Interviewer: What is the target, and where does the binder sit?

Designer: It is PrtN, a pyocin activator protein from Gammaproteobacteria. The binder, a nanobody, is modeled against a largely helical surface that mixes hydrophobic side chains with arginines. All structures and binding effects here are computed, and none has been tested experimentally.

Interviewer: The target sequence is MSAESSNAIDSEIPLGRLASIRARYGELLDLEQLADFYRYPSVHAVRKAHQRGTLPVKLHRFPRKTGFYAKAEDVAKSVDDMIDV

The starting nanobody, numbered sequentially along its chain, is DVQLVESGGGVVQPGGSLRLSCVASGYTLIGSIMGWYRQAPGKEREKVAHIDPFDLTVYADSAKGRFTISRDESKNTVYLQMNSLRPEDTAAYYCRAFQFPRGTEYWGQGTLVTVSS

Folding the sequences together gives this model.
């Protein structure tokens, strides 16, 4: 929480973004949470995006969890990749 | 149809203030990464500020301490409050957005800011 960087537009943001995603959604996001974050109109739209290869993040199955999930770190990276690439 | 419409530009004296507005069509634009850029005559377009889905903001050095970017999702609008304006802030100001979910880039038409005595 010290001095801000003078010449870097994005230098202080990456850690805050992942922490914000984790605070809202946890370590893993289910399809409903992905729809909320990326502004898909429904879980069905998320599934269709996955089938079409246009979902910005990879889906996984995890032990002891039903269904598919994305990692919070991958969601944060997808936003970072949009910003000023 | 995707639209970003800027307003609020004008002519102002040095030290003055202006508030720019950018109205975004639909929640997939307003909820994503949005920013303000500017281009002075004969210069390259440069970033002024951006705001991310969690309202985390980043400013160019030239804007820090003088400009504030903010977002009101209920109005589908992003603002740039510009204070302590200087002649070198004279430029066309453009709203930029990356439409969720894929991050497709869009630009507004621009609004002109002239800072002159």

That design is the baseline until a step improves on it. What happens with leucine in place of its Gly31?

Designer: This CDR1 glycine only grazes the target's Arg39. With leucine, predicted binding is weaker. The complex cannot be modeled reliably, so poor accommodation of a branched hydrophobe is only a guess.

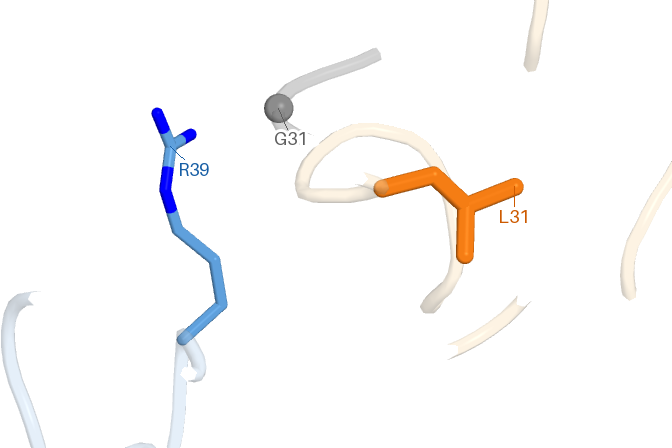
Leucine in place of Gly31, overlaid on the earlier pose near target Arg39, with the old residue gray, the new one orange and the target's residues blue. Throughout, dashed lines are the polar contacts of just the one model drawn; the description keeps to bonds found in a majority of the models.

Interviewer: What about asparagine in place of Asp52, with isoleucine in place of Phe98?

Designer: Asp52, in CDR2, forms a salt bridge with target Arg17, while Phe98, in CDR3, brushes target Met82. Predicted affinity is lower, and the binding mode is uncertain. Neutral asparagine cannot keep the salt bridge, a plausible cost, though either mutation could be responsible.

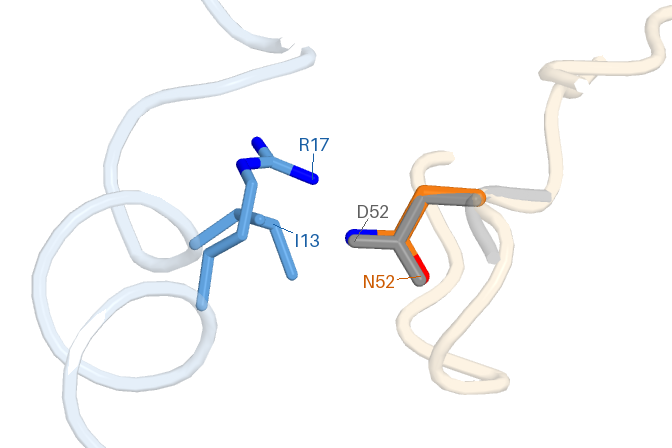
Asparagine in place of Asp52, overlaid on the earlier pose near target Ile13 and Arg17.

Interviewer: And aspartate in place of Gly31, with tryptophan in place of His50?

Designer: Gly31 lies at the edge of the target's Arg39, and His50, in CDR2, just reaches its Ile83. The pair gives weaker predicted binding and no dependable structure. Tryptophan may be too bulky, but its effect cannot be separated from the aspartate's.

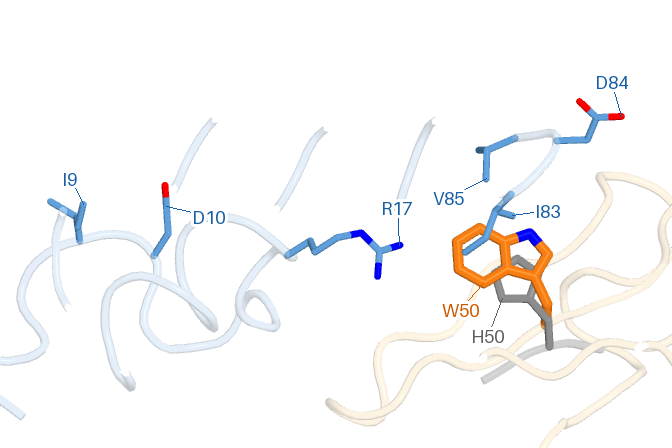
Tryptophan in place of His50, with target Arg17, Ile83, Asp84 and Val85.

Interviewer: How about isoleucine in place of Phe54 and valine in place of Leu56?

Designer: Both are in CDR2. Phe54 rests against the target's Ser20, Ile21, Arg24 and Phe37, and Leu56 against its Ile13, Gly16 and Arg17. Predicted affinity is higher, making this the baseline. Ile54 keeps the same partners, while Val56 retains only Arg17. The nanobody shifts: its Tyr27 leaves target Arg39, its Arg96 hydrogen-bonds to the backbone of target Met82, and its Phe100 reaches target Pro56. Smaller side chains may let it settle more snugly.

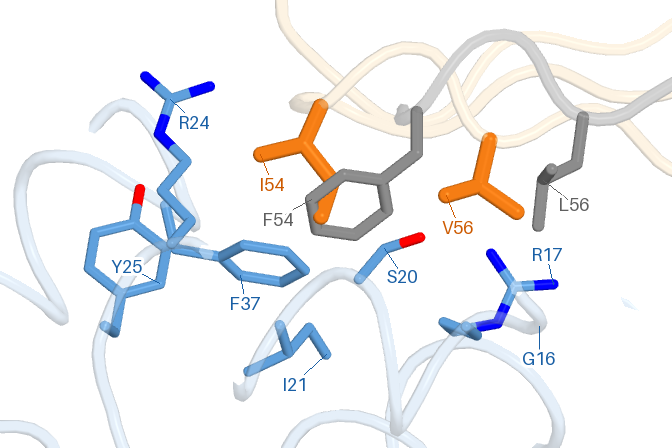
Isoleucine in place of Phe54 and valine in place of Leu56, with target Arg17, Ser20, Ile21, Arg24 and Phe37.

Interviewer: What does glutamate do in place of Ile54?

Designer: The isoleucine occupies that patch around target Ile21 and Phe37. Glutamate makes predicted binding weaker, with no trustworthy placement. Although target Arg24 is close, a charge probably suits this partly hydrophobic spot poorly.

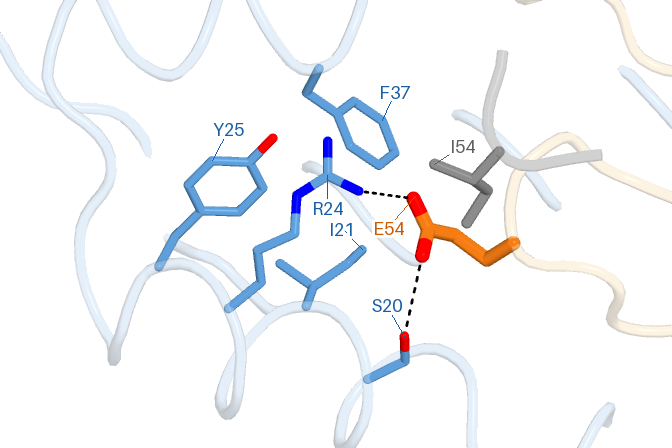
Glutamate in place of Ile54, with target Ser20, Ile21, Arg24 and Phe37.

Interviewer: Take asparagine in place of Gly31, with methionine in place of Pro53.

Designer: Gly31 skims the target's Arg39, and Pro53, in CDR2, leans on its Phe37. Predicted binding is stronger, and both mutations carry forward. Asn31 now lies against Arg39, while Met53 keeps Phe37 and hydrogen-bonds to Arg39 through its own backbone. Replacing proline frees a backbone NH and loosens the loop, which may help, but the credit belongs to the pair.

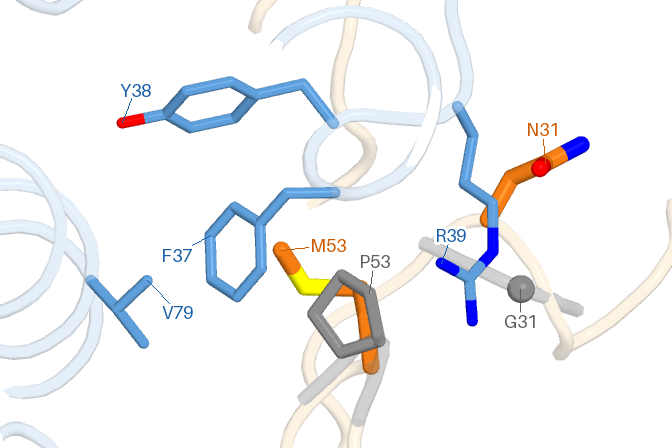
Methionine in place of Pro53 and asparagine in place of Gly31, with target Phe37, Tyr38 and Arg39.

Interviewer: What comes of threonine in place of Ile33 and methionine in place of Ile54?

Designer: Ile33, in CDR1, contacts the target's Val79 and Ile83, and Ile54 its Ser20, Arg24 and Phe37. Predicted affinity is much lower, and the model finds no convincing arrangement. Threonine brings a hydroxyl to a greasy surface and methionine swaps a compact shape for a flexible one; either might hurt.

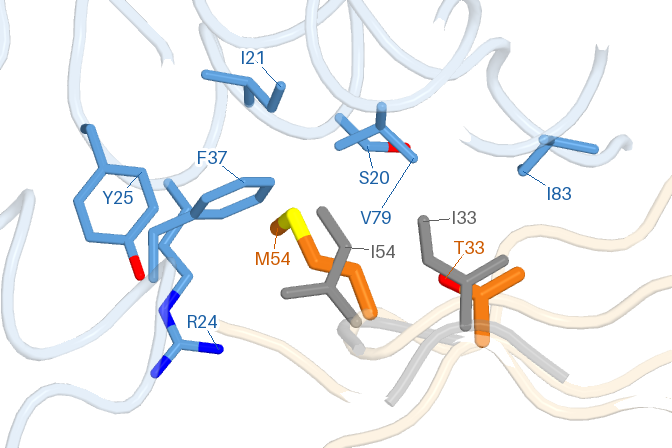
Methionine in place of Ile54 and threonine in place of Ile33, with target Arg24, Phe37, Val79 and Ile83.

Interviewer: And tyrosine in place of Ile30, with isoleucine in place of His50?

Designer: Ile30, in CDR1, has no consistent partner, and His50 now sits against target Ile83. This step has lower predicted affinity. Tyr30 reaches target Arg39 and Ile50 keeps Ile83, but the nanobody's Tyr37 and Arg96 lose their hydrogen bonds to the target backbone. Its Glu73 gains a salt bridge with Arg39, while its Arg71 comes close to that like charge. The losses and repulsion may outweigh the gains.

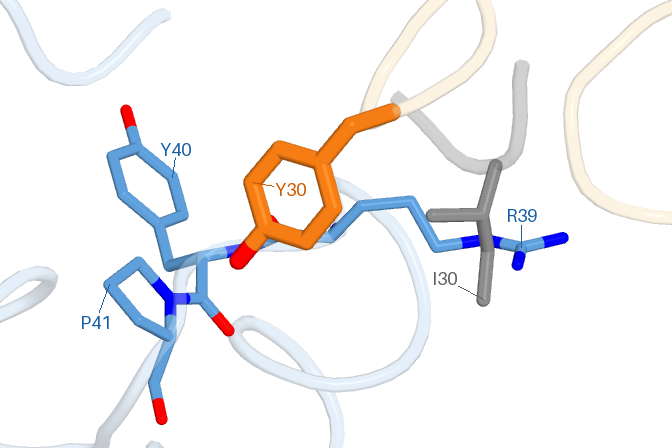
Tyrosine in place of Ile30, with the old binder overlaid on the new pose near target Arg39, Tyr40 and Pro41.

Interviewer: What about phenylalanine in place of Ile30, with leucine in place of Arg96?

Designer: Ile30 makes no lasting contact, whereas Arg96, in CDR3, bonds to the backbone of target Met82. Predicted binding comes out weaker. Phe30 meets target Arg39 and adds a backbone hydrogen bond, and the nanobody's Phe98 gains target Ile83. But Leu96 holds nothing, and the nanobody's Arg71 again approaches Arg39, so a lost bond and repulsion are both suspects.

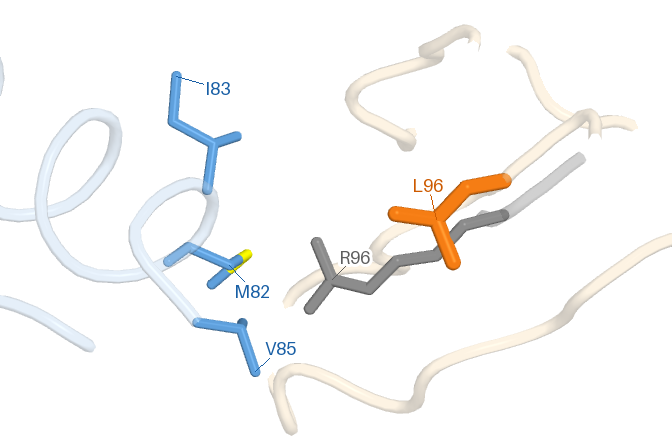
Leucine in place of Arg96, with target Met82, Ile83 and Val85.

Interviewer: Suppose isoleucine goes in place of Val56.

Designer: The valine rests on target Arg17. Adding that one carbon makes predicted binding far weaker. Ile56 also touches target Ser20, but the nanobody's Arg96 loses its bond to target Met82. Extra bulk here may tilt the binder enough to disturb a distant contact.

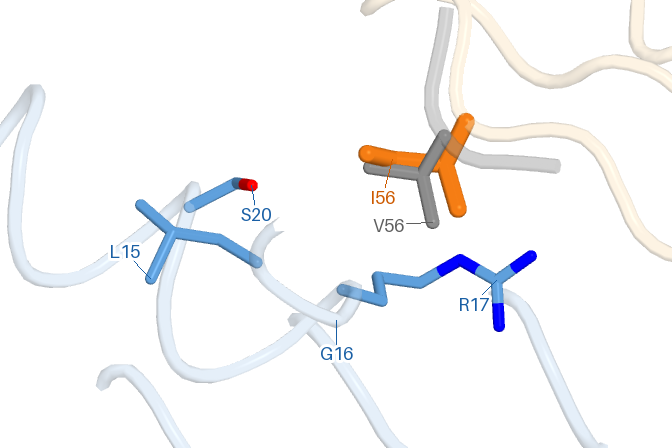
Isoleucine in place of Val56, with target Gly16, Arg17 and Ser20.

Interviewer: How does it fare with aspartate in place of Asn31 and asparagine in place of Asp52?

Designer: Asn31 contacts the target's Arg39, and Asp52 pairs with its Arg17. Predicted affinity is far lower, with no reliable geometry to inspect. Both steps that remove the Asp52 charge fare poorly, suggesting the salt bridge matters, but so do both containing Asp31, and neither mutation appears alone.

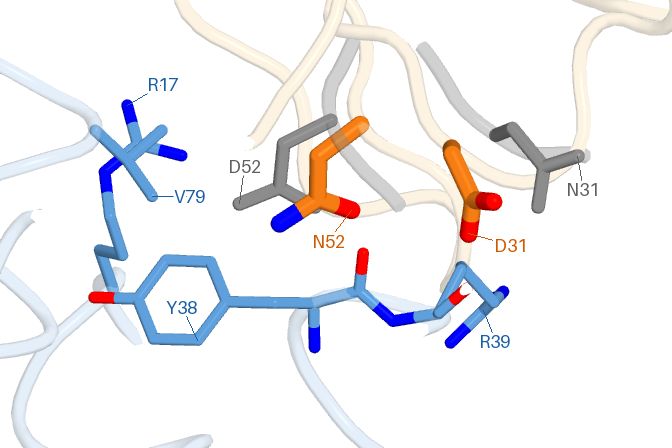
Asparagine in place of Asp52 and aspartate in place of Asn31, overlaid on the earlier pose near target Arg17 and Arg39.

Interviewer: And threonine in place of Val58?

Designer: This CDR2 valine makes only glancing contact with target Arg17. Predicted binding is much stronger, so threonine joins the baseline. Thr58 lightly touches the target's Arg17 and Ile83; the nanobody's Met53 gains target Tyr38, and its Ile33 loses Ile83. A similarly sized but polar group may suit this rim, though the contacts don't explain so large a gain.

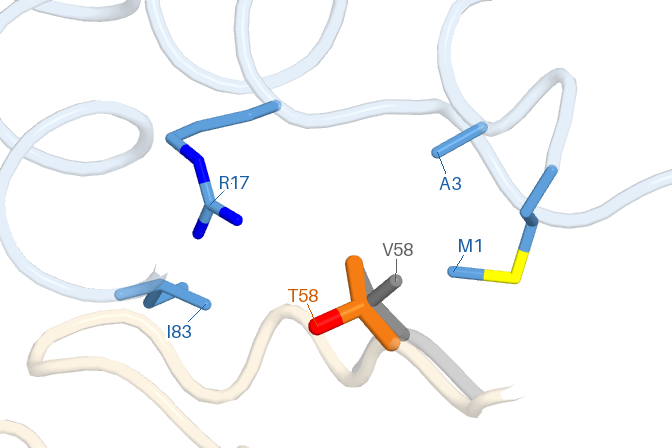
Threonine in place of Val58, with target Arg17 and Ile83.

Interviewer: What about leucine in place of Ile33, with asparagine in place of Gly103?

Designer: Ile33 now touches the target's Val79 and Met82, and Gly103, in CDR3, has no regular partner. The pair has higher predicted affinity and becomes the baseline. Leu33 covers both residues plus target Ile83, Asn103 grazes target Thr54, and the framework's Tyr37 gains target Val85. The nanobody's Asn31, Lys47 and Pro101 lose their respective contacts with target Arg39, Ile83 and Tyr38. Leucine may fit the hydrophobic surface better, though asparagine could contribute.

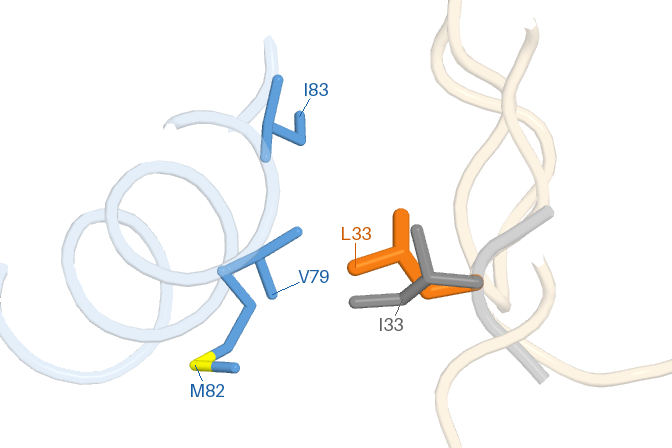
Leucine in place of Ile33, with target Val79, Met82 and Ile83.

Interviewer: Consider isoleucine in place of Asn103 and valine in place of Glu105.

Designer: These CDR3 residues lightly touch the target's Thr54 and Val85, respectively. Much weaker binding is predicted. Ile103 brushes target Met82, and Val105 finds no stable partner. The nanobody's Phe100 loses target Ser78 and Val79, and its Met53 loses target Tyr38, suggesting that the new hydrophobes unsettle existing packing.

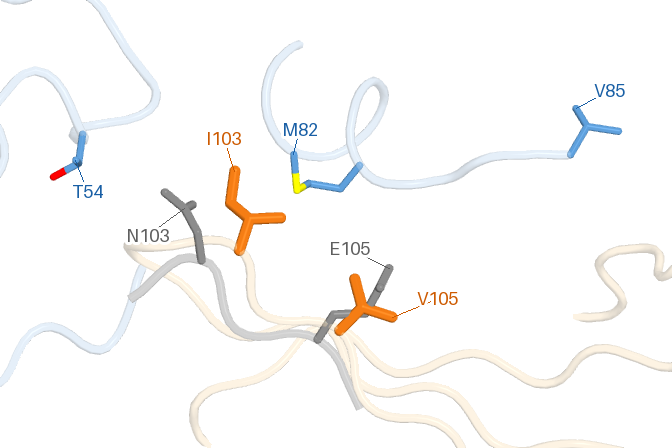
Isoleucine in place of Asn103 and valine in place of Glu105, with target Thr54, Met82 and Val85.

Interviewer: What does isoleucine do in place of Met53?

Designer: The methionine spans target Phe37, Tyr38 and Arg39, with a backbone hydrogen bond to the arginine. With isoleucine, predicted affinity is lower. The Arg39 contacts survive, but both aromatic partners are lost, and the neighboring Ile54 loses target Ile21. Methionine's longer, unbranched chain probably reaches where isoleucine cannot.

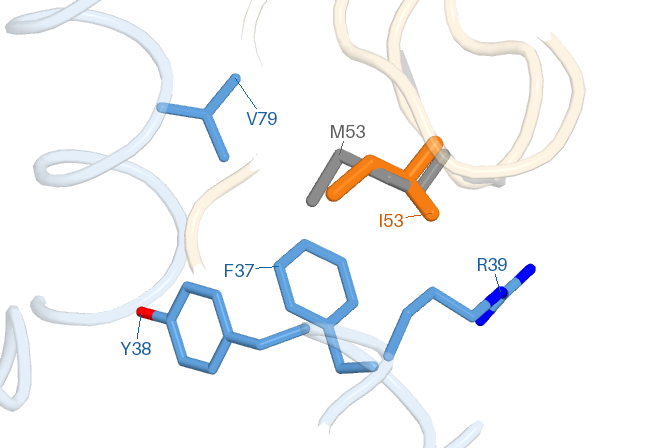
Isoleucine in place of Met53, with target Phe37, Tyr38 and Arg39.

Interviewer: And glutamine in place of Thr58, with isoleucine in place of Asn103?

Designer: Thr58 skims the target's Arg17 and Ile83, and Asn103 its Thr54. Predicted binding is far weaker. Gln58 hydrogen-bonds to Arg17, and Ile103 lies against target Pro56 and Met82. However, the nanobody's Arg96 loses its bond to Met82, and its Phe100 again loses target Ser78 and Val79. That repeated loss casts suspicion on Ile103, without clearing glutamine.

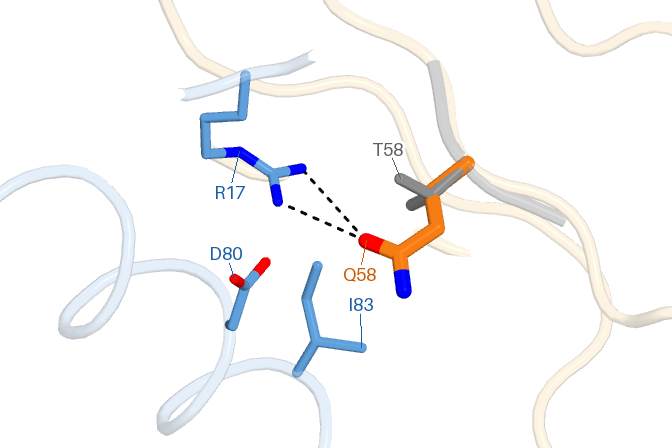
Glutamine in place of Thr58, with target Arg17, Asp80 and Ile83.

Interviewer: Which design comes out best overall?

Designer: The baseline carrying Asn31, Leu33, Met53, Ile54, Val56, Thr58 and Asn103. Its interface is modeled with confidence, and its predicted affinity is much higher than the starting nanobody's.

Its sequence is DVQLVESGGGVVQPGGSLRLSCVASGYTLINSLMGWYRQAPGKEREKVAHIDMIDVTTYADSAKGRFTISRDESKNTVYLQMNSLRPEDTAAYYCRAFQFPRNTEYWGQGTLVTVSS

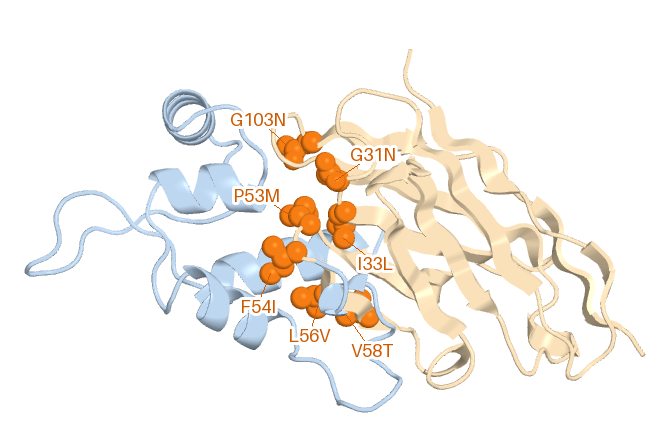
The final complex, with the target pale blue, the nanobody pale orange and side chains that differ from the start as orange spheres.

Interviewer: So what does this target want from a binder?

Designer: The predictions favor well-fitted hydrophobes: leucine at binder position 33 and phenylalanine at 100 around the target's Val79 and Met82, a long, flexible methionine at 53 across its Phe37 and Tyr38, and a compact isoleucine at 54 by its Ile21. Around these, they favor keeping the nanobody's Asp52 paired with target Arg17, its Lys47 with target Asp84, and its Tyr37 and Arg96 bonded to the target backbone. Position 56 does best with a small valine, and 58 with a small, polar threonine.

They disfavor glutamate at 54, extra bulk at 56 and, less certainly because those mutations come in pairs, aromatics at 30 and isoleucine at 103. New contacts tend not to pay when they cost the Arg96 hydrogen bond or Phe100's packing.